# Minibinder mutations at the surface of a lipocalin-like protein

The target was a lipocalin-like protein from Flavobacteriaceae, possibly a single domain of it.

Target sequence: MTRFIPWFLVLIFILPLKAQEKDCPCCSAVYQAFDFWIGSWEVTNKDGTLAGTNTITRVEDGCALREEWQSANGTFTGTSLNYYDKAKGQWKQLWVDNSGNHLDLSGNPVQNGMILSSAPFRRQDGKLYVNRISWTANPDGSVRQLWELLQNEEVTAVIFDGLYRQKKSGTDE

Starting binder, a helical protein of 74 residues: SLTEEEEDELIDKVLEANGVKDLFELIVRVGDDDDDDDDKAAKVKSTAKKIVREYENDPIALYFALKDFLESLN

In silico complex, binder last:
């Protein structure tokens, strides 16, 4: 005589892990708008000469990007923090370099890039100018950085026009 | 390295980015209160060339170095 053994079904509940959203204050899309600039770059002038190297890393669990610039001859260096100011609804950069200069920039992403500008400042001619820096993410993974000086919303000079290309891992060995 | 003509052209370009039309305009600004205008102008030009030589492929550093120098002349 065979006896029935009751089989108790043990339900193993696999709960989805949503901890990344709760533990990631800076994971929404607006915090990723500058991620195209993350990398280890060789930066060339418009004439193809080397301007310097730039290393941009994600810091503070994605809430900021840190820039580390070194000129080609190694004597000039600078750093910046780049972050989204949620209260003001805009991106910001603070640049400081080893000569004691600083830039305070704010602005927003554009299609395939970022545009940051300074507050107006006076030059020796007594006129008001604005620094504008534009990053353009190219389809080939390169980035153009264009630093312009504006007066009355018109470009009066180009201070820097650099092309960023990722360093090749095989050439760095 | 730059030729003397290439240095002069780069100086003028960076001066323009700093709100100075060219080196001649800078020399006129510096020298309007001094009888030794030629000596002062020569010192300004020599300093500007030294800065350009130091930063010849570093336009960011060049911009800031010339900006600081121009501010020191006032």
């Amino acid at each position: 005589m065979t006896r029935f053994i009751p089989w108790f079904l043990v339900l193993i509940f696999i709960l989805p892990l949503k901890a990344q959203e709760k533990d990631c204050p800076c994971c929404s899309a607006v915090y990723q708008a500058f991620d195209f600039w993350i990398g280890s770059w060789e930066v060339t002038n418009k004439d193809g000469t080397l301007a310097g190297t730039n290393t941009i890393t994600r810091v503070e669990d994605g809430c900021a990007l840190r820039e580390e610039w070194q000129s080609a001859n190694g004597t000039f260096t600078g750093t910046s923090l780049n972050y989204y100011d949620k209260a003001k609804g805009q991106w910001k950069q603070l640049w400081v370099d080893n000569s004691g200069n600083h830039l305070d920039l704010s602005g927003n992403p554009v299609q395939n890039g970022m545009i940051l500008s300074s507050a107006p400042f006076r030059r020796q001619d007594g006129k008001l100018y604005v620094n504008r820096i534009s990053w353009t993410a190219n389809p080939d993974g390169s980035v153009r950085q264009l630093w312009e000086l504006l007066q009355n919303e018109e470009v009066t000079a180009v201070i820097f026009d650099g092309l960023y290309r990722q360093k090749k891992s095989g050439t760095d060995e | 390295s730059l030729t003397e003509e290439e240095e002069d052209e780069l100086i003028d370009k960076v001066l323009e980015a700093n709100g100075v039309k060219d080196l001649f305009e800078l020399i006129v600004r510096v020298g309007d209160d001094d009888d030794d205008d030629d000596d002062k102008a020569a010192k300004v030009k020599s300093t500007a060339k030294k800065i350009v030589r130091e930063y010849e492929n570093d336009p960011i550093a060049l911009y800031f170095a010339l900006k600081d120098f121009l501010e020191s002349l006032n």

The site lay mainly on target strands bearing W69, F76, L103, W147, I159 and F160, bordered by polar N45, S71 and R123. All structures and binding outcomes were computed, and none was tested experimentally. Each round mutated the best design so far, termed the parent.

## Helix 4 and neighbouring positions

Round 1 introduced N18D/F64G, and the predicted outcome was a large decline in binding. In the parent, binder N18 on helix 1 hydrogen-bonded to target R123, while F64 on helix 4 packed against target N101, L103 and W147. The variant could not be placed reliably. Glycine removes the ring and destabilizes helices, making it a plausible cause, although neither mutation was tested alone.

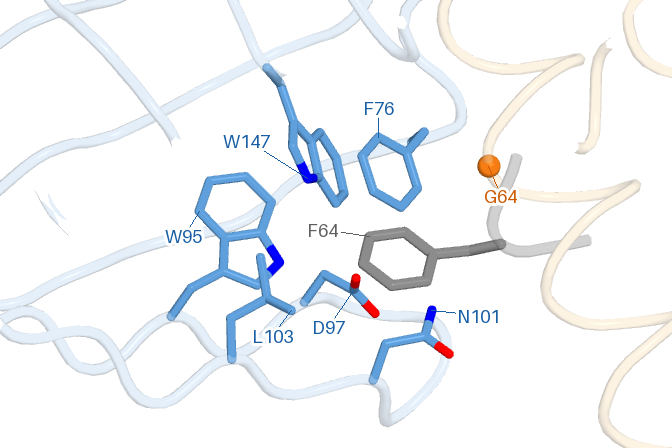
F64G overlaid on the parent's pose near target N101, L103 and W147, with the old side chain gray, the new residue orange and target residues blue. Throughout, dashed lines are the polar contacts of just the one model drawn; the text counts only contacts that most of the models share.

In round 2, P59R/F64L was predicted to reduce binding. Binder P59, at the start of helix 4, had rested against target N45 and F160. No dependable pose emerged, but a long, charged arginine may suit that spot poorly, and leucine lacks the flat face of F64.

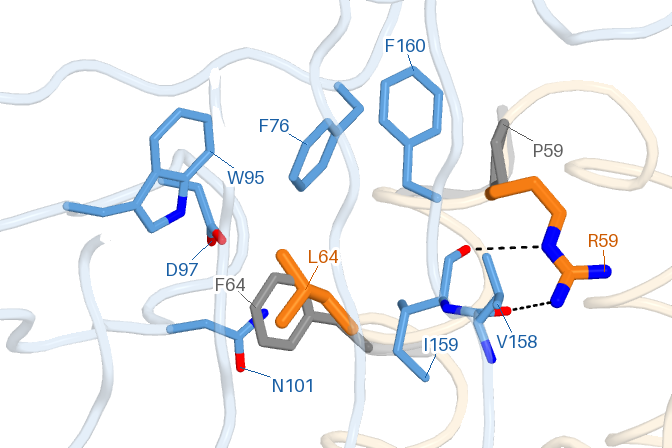
P59R/F64L near target F76, N101, I159 and F160.

Predicted binding after A17W/Y63I, in round 3, was far worse than the parent's, and the binder's position became uncertain. Binder Y63 had hydrogen-bonded to target R123 and packed on W147 and I159, a dual role that isoleucine cannot fill. Binder A17 had only grazed the target, and tryptophan may have been too bulky there.

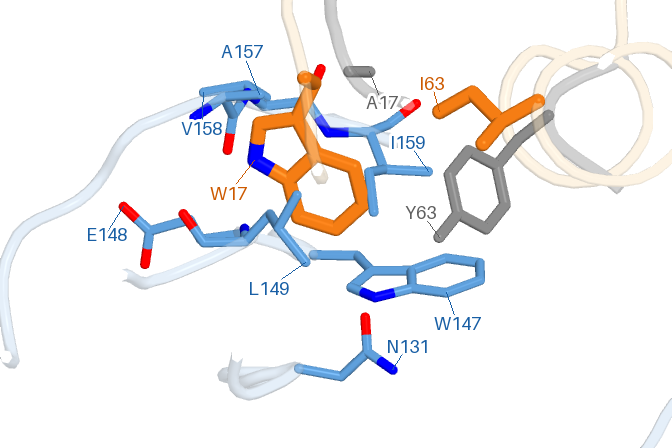
A17W/Y63I overlaid on the parent's pose near target W147, L149 and I159.

Modeling of round 4 suggested that, upon D58F/I60W, the binder lost much of its affinity. Binder loop residue D58 had hydrogen-bonded to target S71, and I60 had nestled among target W69, F76, W147 and F160. Without a trustworthy pose, the cause could only be inferred: phenylalanine forfeits the hydrogen bond, and tryptophan may overfill the aromatic cluster.

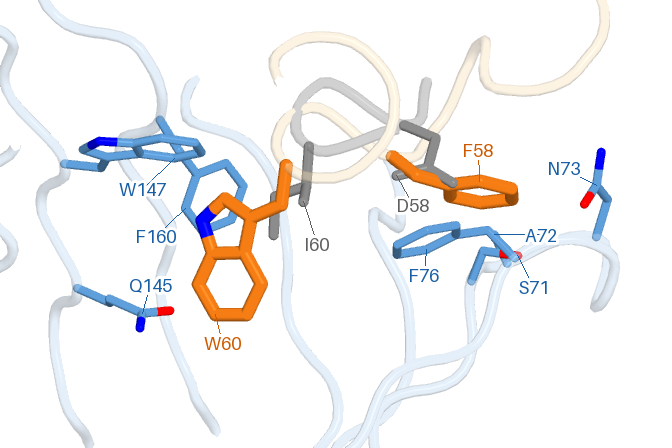
D58F/I60W near target S71, F76, W147 and F160.

## The C-terminus and the central patch

Round 5 brought E71D/N74Q, with essentially no change in predicted binding. Binder residue 71 made no persistent target contact as either acid. At the binder's terminus, Q74 packed against target Q124, which N74 had only brushed, but this brought no evident benefit and the parent was kept.

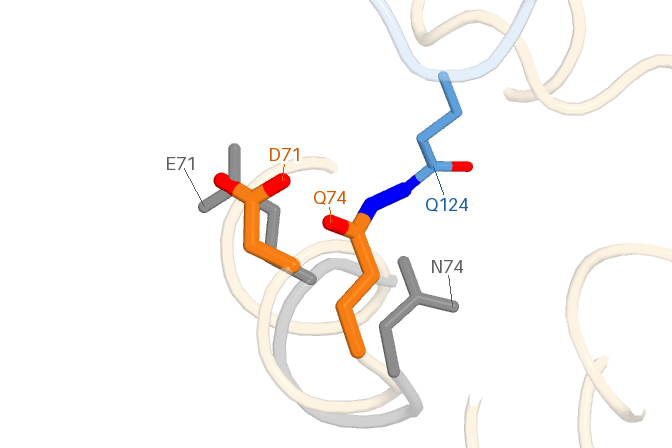
E71D/N74Q beside target Q124.

In round 6, E16I/F64R sharply reduced predicted binding and left no credible pose. Binder E16 had made no lasting contact with the target. Suspicion therefore fell on arginine, which would bring a charge to the nonpolar surface of target L103 and W147.

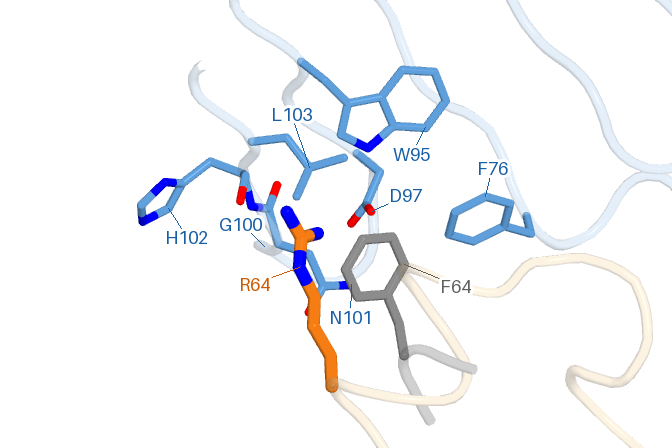
F64R overlaid on the parent's pose near target D97, N101 and L103.

Binding after E16F/F64L, in round 7, was computed to be worse than the parent's, again with an unresolved pose. As in round 2, the leucine variant fell less far than those with glycine or arginine at binder position 64. Leucine may partly replace the ring's hydrophobic packing, though the accompanying mutations differed.

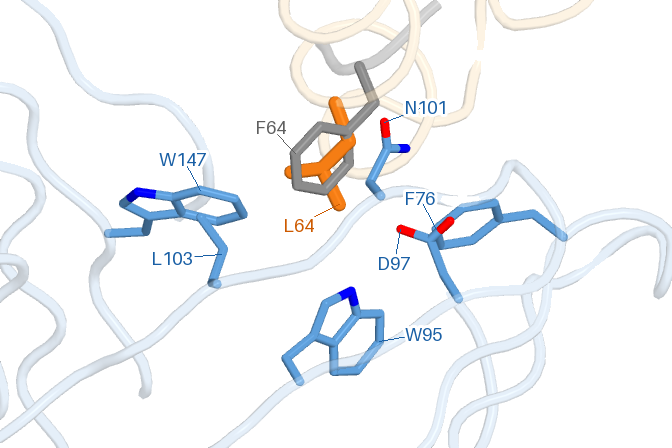
F64L near target F76, N101, L103 and W147.

## Helix 1 and the approach to helix 4

For round 8, modeling suggested that the binder gained affinity upon N18L/V44T, and this variant became the parent. Binder L18 only skimmed target R123, giving up the hydrogen bonds of N18, while residue 44 on helix 3 had no stable target contact before or after. These contacts did not explain the gain.

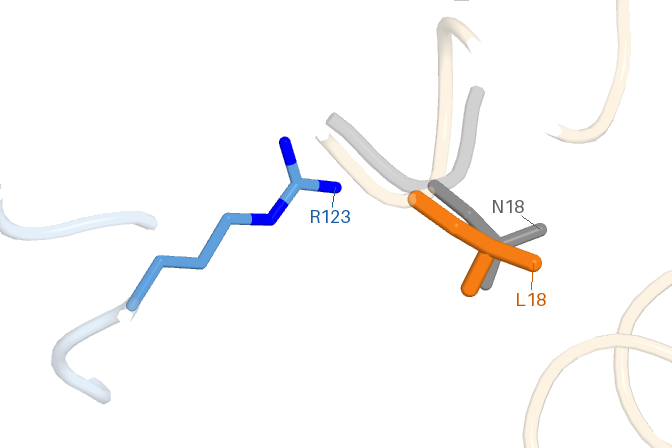
N18L beside target R123.

Round 9 introduced D58M/P59A, and predicted binding declined steeply. Binder D58 had lain against target S71, and P59 against target N45 and F160. The variant had no reliable pose. Aspartate followed by proline is well suited to starting a helix, so the mutations may have loosened helix 4 as well as disturbing those contacts.

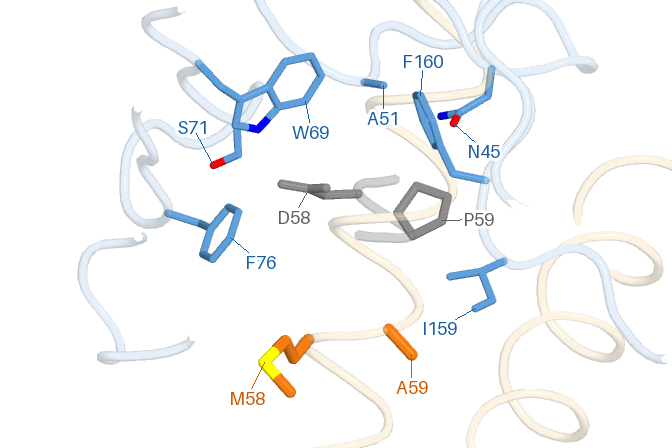
D58M/P59A overlaid on the parent's pose near target N45, S71 and F160.

In round 10, L18N/N57D was predicted to weaken binding, and the docking became uncertain. One mutation restored the binder's original N18; the other added a charge at loop residue N57, whose backbone had hydrogen-bonded to target N45. The decline was compatible with leucine being preferable to asparagine at 18, but did not isolate it.

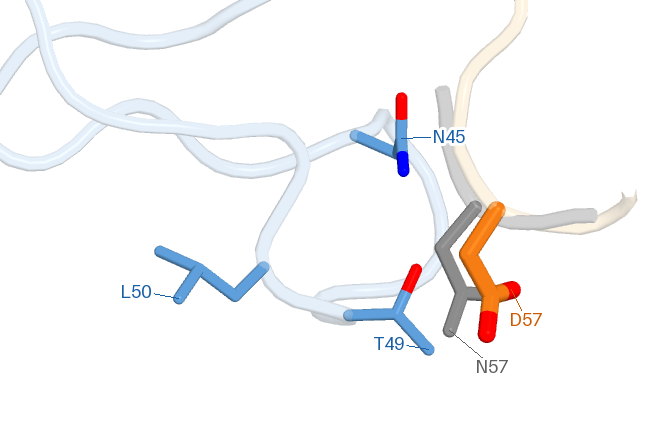
N57D near target N45, T49 and L50.

Predicted binding after Y55L/N57S, in round 11, also fell below the parent's, with no clear pose. Binder Y55 on helix 3 had lightly touched target N73, T75 and F76. Serine could in principle preserve the backbone hydrogen bond at 57, so the contacts offered no clear explanation.

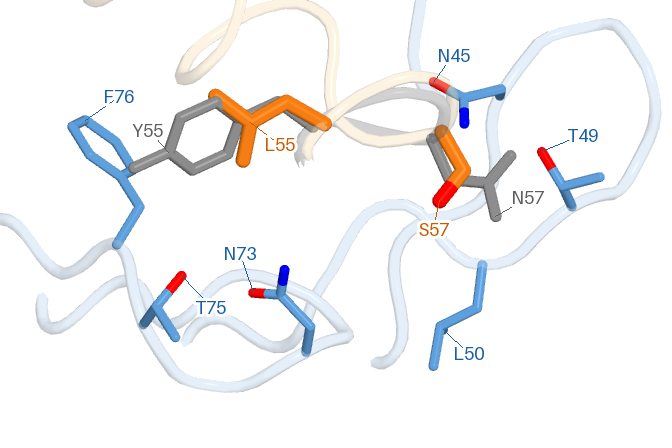
Y55L/N57S near target N45, N73, T75 and F76.

## The target loop around R123

In round 12, modeling suggested that the binder gained substantial affinity upon D32K/K67Q, which was carried forward. Binder Q67 on helix 4 hydrogen-bonded to target R123, whereas K67 had made no consistent contact. Replacing a positive charge near arginine with a neutral amide plausibly helped, although a contribution from binder loop residue 32, which had no steady contact in either form, could not be excluded.

The pose also shifted. The binder's G19 backbone bonded to target R123, D22 formed a salt bridge with target K127, and L23 packed on target Q124. Backbone hydrogen bonds from binder A17, E54 and N57 to target R123, N73 and N45, respectively, were lost.

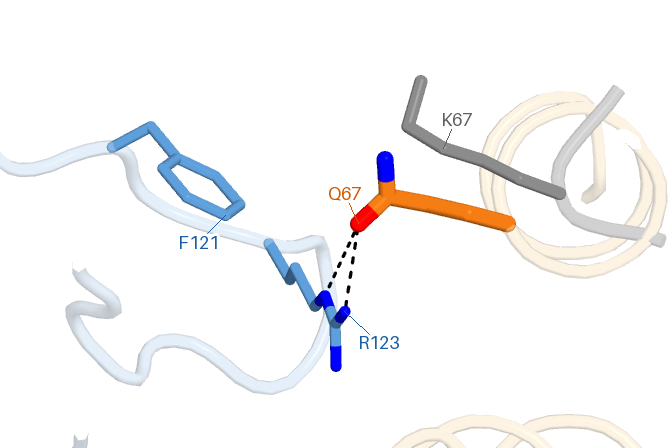
K67Q near target F121 and R123.

Round 13 introduced L18M/L26I, and the predicted outcome was an improvement, making this the new parent. Binder L18 had sat at the fringe of target A157, V158 and I159; M18 packed against I159, perhaps because its flexible chain reached farther. On helix 2, I26 kept the contact of L26 with target D125, and L23 gained packing on target R123. The mutations' individual shares remained unknown.

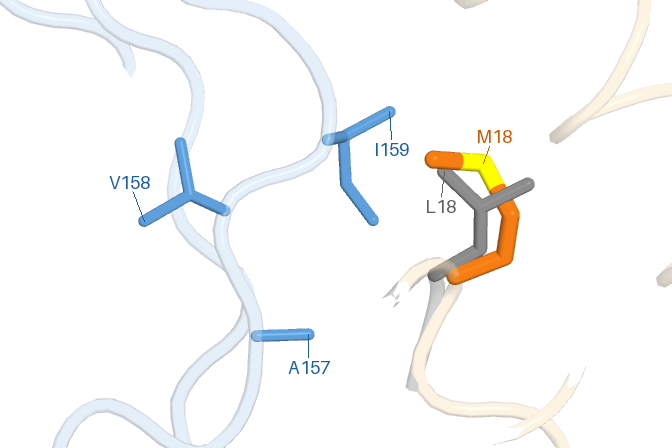
L18M near target A157, V158 and I159.

In round 14, A17L/L23N reduced predicted binding. Binder residue 17 still only grazed target A157 and V158. N23 traded leucine's packing on target R123 and Q124 for a hydrogen bond to the Q124 backbone. Binder M18 lost its packing on target I159, binder E71 lost its packing on R123 and a backbone bond to Q124, and binder D22 came near the like-charged target D125. The new bond apparently did not compensate.

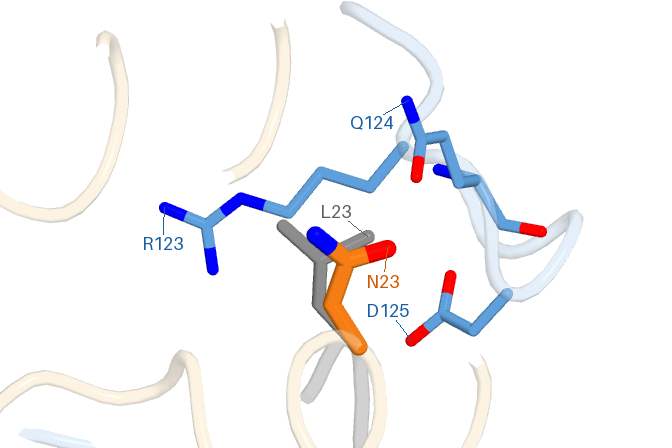
L23N near target R123, Q124 and D125.

## The helix 4 face

Predicted binding after D58N/F64I, in round 15, was far worse than the parent's, and no convincing pose remained. Binder D58 had hydrogen-bonded to target S71, and F64 had packed on target F76, N101, L103 and W147. Asparagine may cap the helix less effectively, and β-branched isoleucine probably could not cover the same surface as the ring.

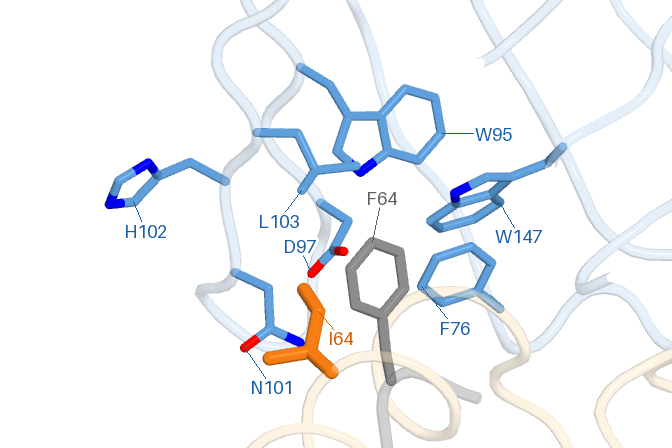
F64I near target F76, N101, L103 and W147.

## The interface as a whole

The best design came from round 13 and carried N18M/L26I/D32K/V44T/K67Q. It had a confidently modeled interface and was predicted to bind far better than the starting binder.

Final sequence: SLTEEEEDELIDKVLEAMGVKDLFEIIVRVGKDDDDDDDKAAKTKSTAKKIVREYENDPIALYFALQDFLESLN

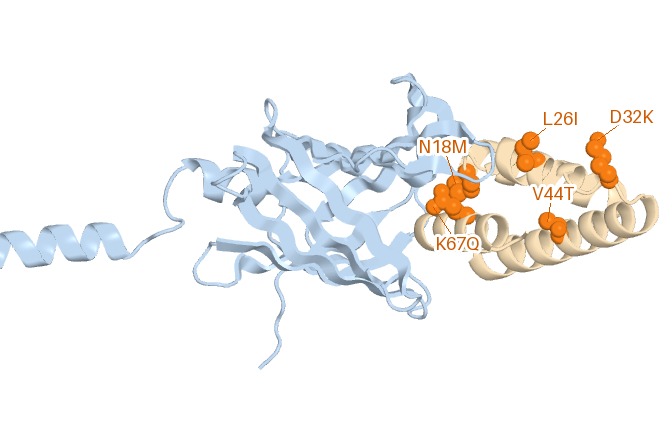
The final complex, with the target pale blue, the binder pale orange and side chains that differ from the start as orange spheres.

The predictions favored a hydrophobic face on binder helix 4: P59 against target F160, medium-sized I60 within the aromatic cluster, Y63 on target W147 and I159, and an aromatic ring at 64. Binder D58 preceded it, bonding to target S71. Around target R123, they favored neutral hydrogen-bonding side chains at binder 63 and 67, supported by nonpolar M18, L23 and I26, with acidic D22 facing target K127.

Changes to avoid, by the same predictions, included replacing binder D58, P59, Y63 or F64, enlarging A17 or I60, and making position 23 polar. Because every mutation was made in a pair, these preferences remained inferences, best supported at positions 58 and 64.